# Fitting a three-helix minibinder to CnrH

The binder covers a largely helical surface of CnrH, an RNA polymerase sigma factor from Roseburia. Leucines, valines and aromatic rings form oily patches there, bordered by arginines and glutamates.

Target sequence: MEDTAIIRLFQERSQQAIAELSQKYGKLCQSLSRRILNNEEDAKECVNDTWLGVWNSIPPQTPNPLVSYVCRITRNLSVKRLRHNMAAKRNSYYDVSLAELEECIPAAQEQEPWEEQEVTKVLERFLRELDTGSRVMFVKRYWYTESVAQIAETFGMKENSVSVKLMRLRKKLRKKLEKEGVVL

Starting binder, 71 residues: MSEEEKKAERIIRMLIRALSFLFSQGADREEGAEMLGRLFYFLFKLRVYFPNISDSLEKELNEVFDEYFDN

Computed backbone of the complex, before any changes:
Amino acid sequence: MEDTAIIRLFQERSQQAIAELSQKYGKLCQSLSRRILNNEEDAKECVNDTWLGVWNSIPPQTPNPLVSYVCRITRNLSVKRLRHNMAAKRNSYYDVSLAELEECIPAAQEQEPWEEQEVTKVLERFLRELDTGSRVMFVKRYWYTESVAQIAETFGMKENSVSVKLMRLRKKLRKKLEKEGVVL
Amino acid sequence: MSEEEKKAERIIRMLIRALSFLFSQGADREEGAEMLGRLFYFLFKLRVYFPNISDSLEKELNEVFDEYFDN
Repeated sequence: MEDTAIIRLFQERSQQAIAELSQKYGKLCQSLSRRILNNEEDAKECVNDTWLGVWNSIPPQTPNPLVSYVCRITRNLSVKRLRHNMAAKRNSYYDVSLAELEECIPAAQEQEPWEEQEVTKVLERFLRELDTGSRVMFVKRYWYTESVAQIAETFGMKENSVSVKLMRLRKKLRKKLEKEGVVL
Repeated sequence: MSEEEKKAERIIRMLIRALSFLFSQGADREEGAEMLGRLFYFLFKLRVYFPNISDSLEKELNEVFDEYFDN
């Protein structure tokens, strides 16, 4: 169903409005909320609350694009829940994948604001220069935070082979950062 | 800030700022949502461990989020 037709159902107070929105955007909202909260049940609750939020705001809202509006509500509800959840937490260690990158990134010295732009540009060049398989593996590890075991299953590889490849990629990134004078 | 804390902030900022490039490489909408959601989780988890992490990073991440879905 087209987004304009879904919005019209909400404006008409149709009982089908939430069903159509959920059918079209439910998987997307669930994926977003689950990754924000790292908890399936909390995500389910936030997605249900998203539907209610849309129901209560259309009318009078006329969002364009609808997907941006819906995802923004899901983000805001999920981040609010995450902030609450983290306020109650004690000393959990941060993700091992971030610790791996920490070892290859030189310590920054605050000299110029443009240094951070240079780091990002070097990273983009590093990613662009990788073959597709290596890029996908690197992204799965460091942005999707998949475990080595999950990546190994996806690639049909042994876990040790994935670990070695990721280590080599990190070393390559470190060398590129040093060569491009991230600190120079 | 400690050196460890500065490194962690630099890493998460680097990951956030590379998102626009990664999205240009053909991530579908669900993949983009997953990456964005993961970085929100990490940012907040990192703040528990390193309370001096800049508040501006959440703003940067929200801006990338809005740009991605606004089209």

Every structure and binding outcome here comes from computation, not from experiment. Each variant makes two replacements in the baseline, the best design so far, so its outcome belongs to the pair. Target residues are always marked as such, and all others are the binder's.

## The target's basic helix and the loop beyond it

What happens when F44E and F65R put charges on binder helices 2 and 3? Predicted affinity falls sharply, and the starting design stays the baseline. E44 forms salt bridges with target R75 and R83. But F65 lay against target L32, C71, R72 and R75, whereas R65 brings a positive charge near those last two arginines. Lost packing and repulsion probably outweigh the new bridges.

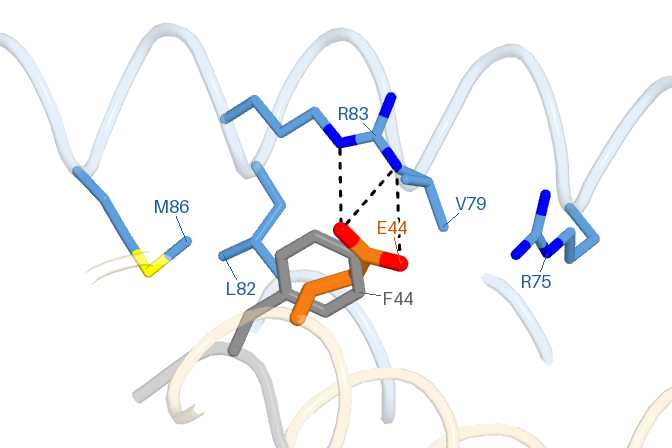
F44E is shown with the old side chain gray, the new one orange, and target R75, V79, L82, R83 and M86 blue. Dashes in these pictures mark polar contacts in a single prediction; some don't hold up in repeat predictions, and the text doesn't count them.

How do K45V and Y49Q fare at the end of helix 2? They come out ahead in the prediction, and both enter the baseline. K45 rested on target M86 and Y94, and Y49 on that same tyrosine. The smaller replacements only graze this region, so the contacts do not explain the gain.

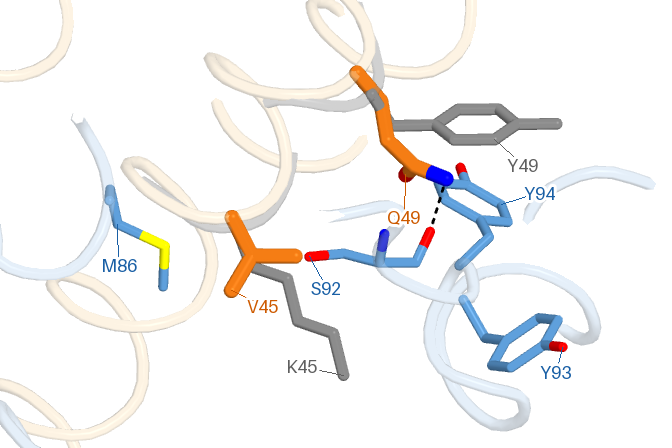
K45V and Y49Q appear beside target M86, S92, Y93 and Y94.

## Around helix 1 and target W143

What do F21V and L22K do on helix 1? The variant is predicted to bind much more weakly and is dropped. F21 spanned target E124, L127 and R128, while L22 met target V139 and W143. Neither replacement holds a steady contact, suggesting that valine lacks the reach and lysine suits the oily patch poorly.

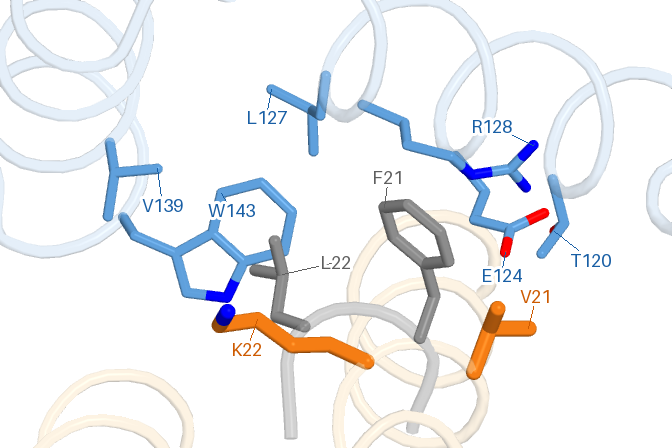
F21V and L22K are drawn with target E124, L127, R128, V139 and W143.

Does pairing M14I with R29Y on helix 2 matter? Predicted affinity is about unchanged, so the baseline stands. I14 keeps methionine's contact with target V119 but loses target I105 and L123. Y29 covers target L28 and V67 as arginine did, so that spot may not need a charge.

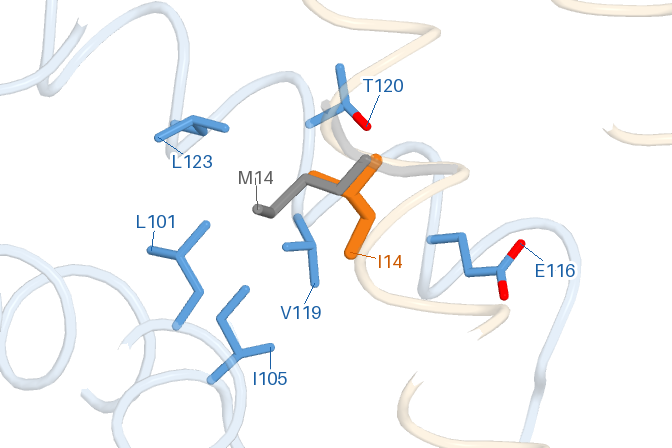
M14I is shown among target I105, V119 and L123.

What about M35Y on helix 2 with N62E on helix 3? The pair comes out far behind in the prediction. Flexible M35 touched target W143 and Y144, but the stiffer tyrosine reaches only the latter. Position 62 stays against target R75. Losing the tryptophan contact may contribute, though neither replacement is tested alone.

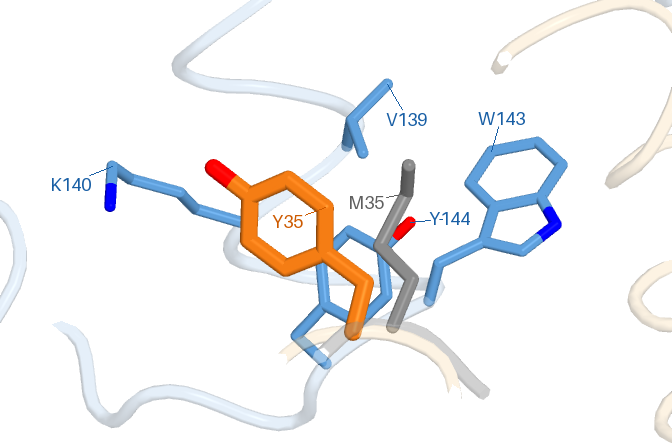
M35Y appears with target V139, K140, W143 and Y144.

## The middle of helix 2

How does the interface respond to A33W and F42R? Predicted affinity falls steeply. A33 sat against target L32, and F42 against target D95, L98 and T145. The variant cannot be placed reliably on the target, so its contacts are unknown. Crowding by tryptophan and a poorly accommodated arginine are only possibilities.

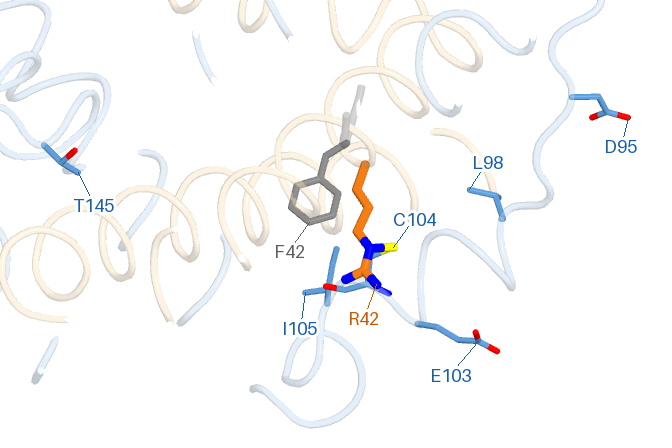
F42R is drawn with target D95, L98, I105 and T145.

And if A33G accompanies E3K, near the binder's start? This variant is predicted to bind more weakly. Position 3 loses only a glancing touch on target A107, while G33 scarcely reaches target L32. Glycine removes alanine's methyl group and tends to loosen helices, either of which could matter.

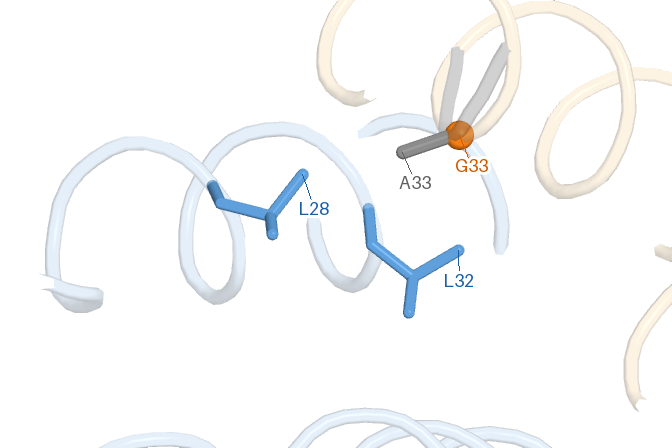
A33G is shown beside target L28 and L32.

What happens when M14I returns with R38S? Predicted affinity rises, and both replacements join the baseline. R38 hydrogen-bonded to target N38 and T145 but stood near the positive target R35. Serine removes that repulsion and bonds to the backbone of target Y144. I14 again touches target V119. The earlier neutral result with M14I hints that serine helps, but R29Y was present then, so the credit remains uncertain.

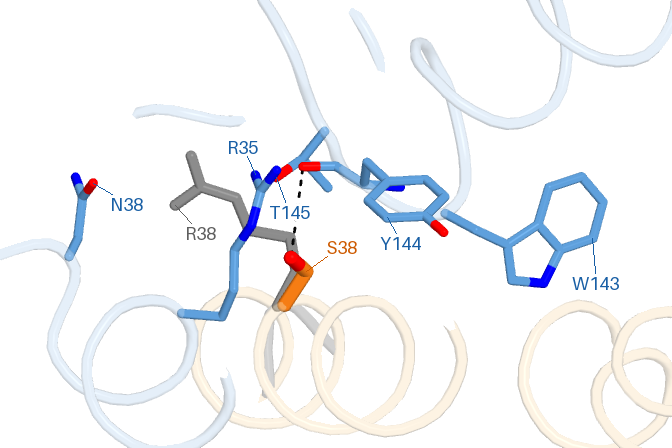
R38S appears among target R35, N38, Y144 and T145.

## Along the target helix from C71 to R83

Where do V45K and F65H leave the design? They come out about level in the prediction and are not kept. K45 trades packing against target M86, S92 and Y94 for a salt bridge with target D95. H65 retains target L32, C71 and R75, hydrogen-bonding to the arginine, so a compact ring may do much of phenylalanine's job.

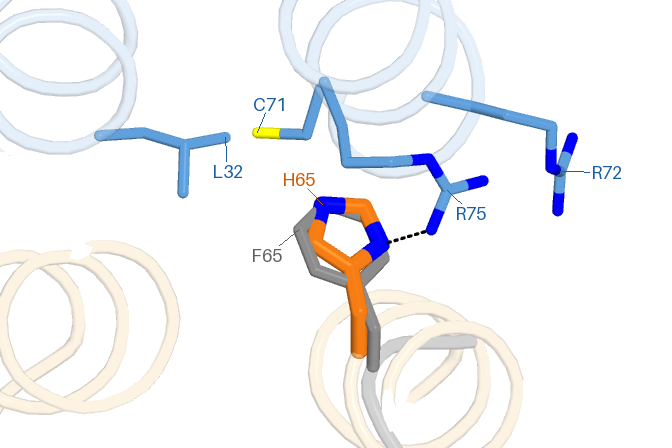
F65H is drawn with target L32, C71, R72 and R75.

What follows from I14E and F44Y? Predicted affinity falls. Both preserve their packing and add hydrogen bonds, E14 to target T120 and Y44 to target R83, although L15 loses target L101. Polar groups must shed water to enter an interface, and the new bonds may not repay that cost.

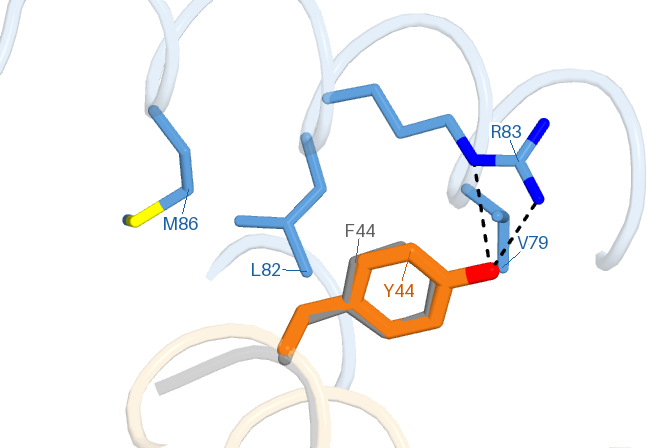
F44Y is shown with target V79, L82, R83 and M86.

How about F40G with D70E? The variant is predicted to bind far more weakly. Glycine gives up F40's packing against target I36, R75 and V79. D70 had a hydrogen bond to target S68 and a salt bridge to target R72, while E70, despite its identical charge, merely brushes target P65. Either loss could be costly.

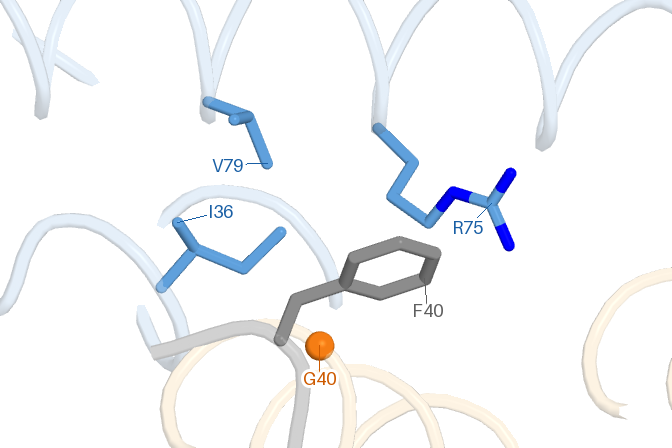
F40G appears beside target I36, R75 and V79.

Do L39M and F44I shift the balance? Predicted affinity holds roughly steady, and the baseline is retained. M39 meets target W143 as leucine did, and I44 keeps target V79 and L82 while losing target R83. Alongside the glutamate and tyrosine variants, this suggests that nonpolar character matters more than a ring at position 44.

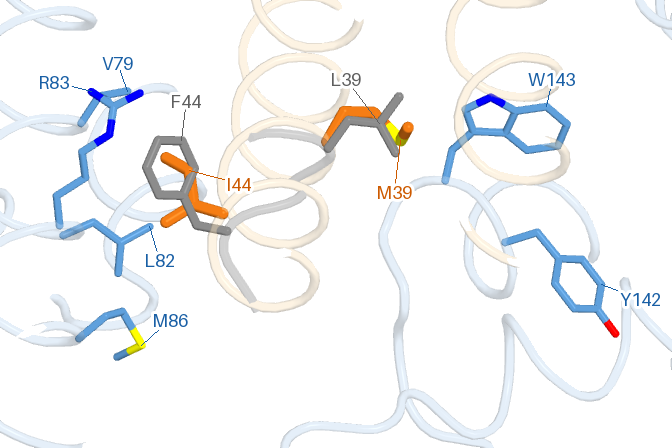
F44I and L39M are drawn with target V79, L82, R83 and W143.

## The target's loops and the flanking patches

What comes of R10E and E34L? They come out behind in the prediction. R10 bonded to the backbone of target I105 and P106 and paired with target E115, whereas E10 only skims this acidic neighborhood. L34 preserves glutamate's packing but loses its salt bridge to target R34. Both lost charge pairs plausibly contribute.

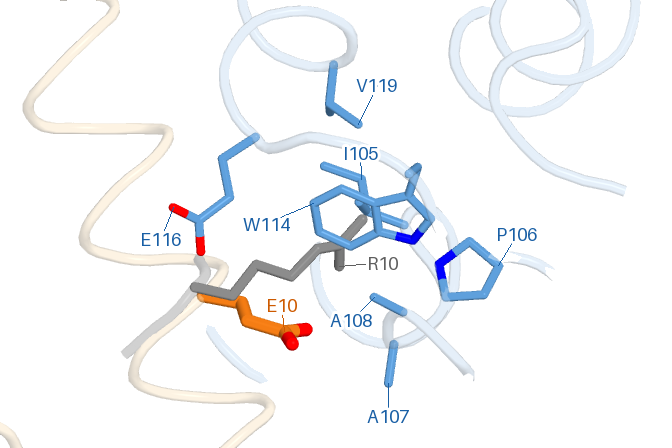
R10E is shown with target I105, P106, A107, A108 and E116.

How do the larger side chains of A8L and V45F fare? Predicted affinity falls. L8 touches target L98 just as alanine did, and F45 keeps target M86 and Y94 while exchanging target S92 for Y93. Elsewhere, R10 loses its bond to target I105. These modest shifts offer no clear explanation.

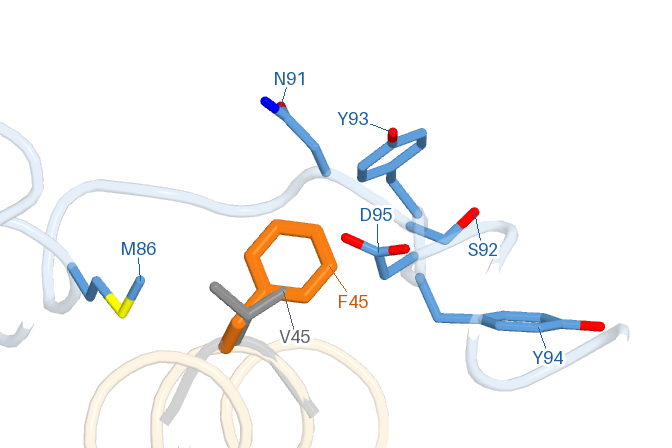
V45F appears among target M86, S92, Y93 and Y94.

What is the effect of L15G with E34F? The design is predicted to bind much more weakly. L15 lay against target L101 and W143, with a backbone hydrogen bond to the latter, which glycine hardly contacts. F34 keeps only target R35, losing target S31, Y144 and the bridge to target R34. The thinner coverage probably accounts for the drop.

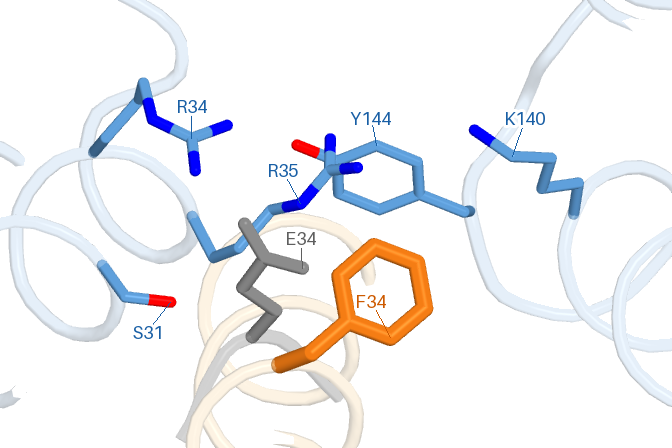
E34F is drawn with target S31, R34, R35 and Y144.

What do F21T and F65W do together? They come out far behind in the prediction. T21 retains target E124 but loses target L127 and R128. W65 stays packed, exchanging target R72 for I36. The result echoes the earlier shortening of F21, although tryptophan's bulk may also play a part.

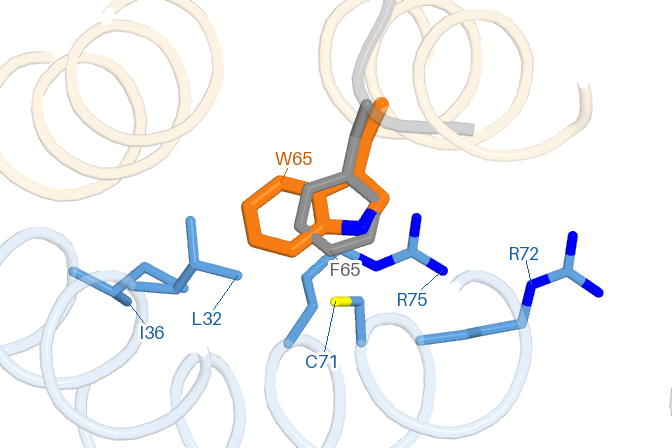
F65W is shown with target L32, I36, C71, R72 and R75.

## The whole interface

The best design carries M14I, R38S, K45V and Y49Q, and is predicted to bind more tightly than the start, with a confidently modelled interface.

Final sequence: MSEEEKKAERIIRILIRALSFLFSQGADREEGAEMLGSLFYFLFVLRVQFPNISDSLEKELNEVFDEYFDN

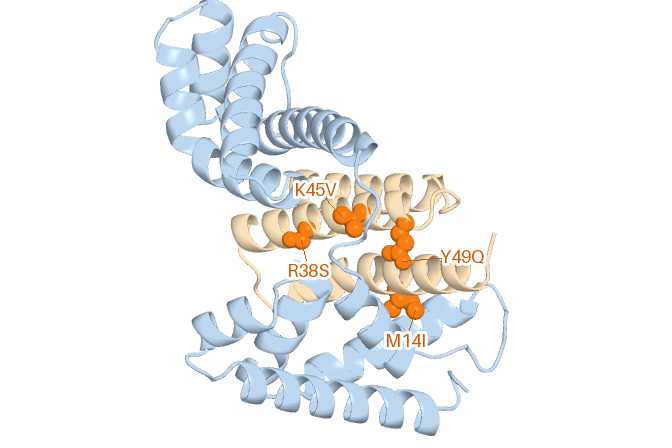
The final complex shows the target in pale blue, the binder in pale orange, and the side chains changed from the start as orange spheres.

The predictions favor broad nonpolar coverage, though paired replacements make each position's role an inference. On helix 1, that means leucines at 15 and 22 around target W143, and phenylalanine at 21 reaching target L127. On helix 2, it means a small alanine at 33, flexible methionine at 35, phenylalanines at 40 and 42, and a nonpolar side chain at 44. Helix 3 appears to want a compact ring at 65.

Around this packing, the predictions favor complementary charges: R10 near target E115, E34 near target R34, and D70 near target R72. Small, neutral serine suits position 38 beside target R35. They disfavor glycine at packing positions, shortening F21, charged replacements on oily patches, and arginine facing the target's own arginines.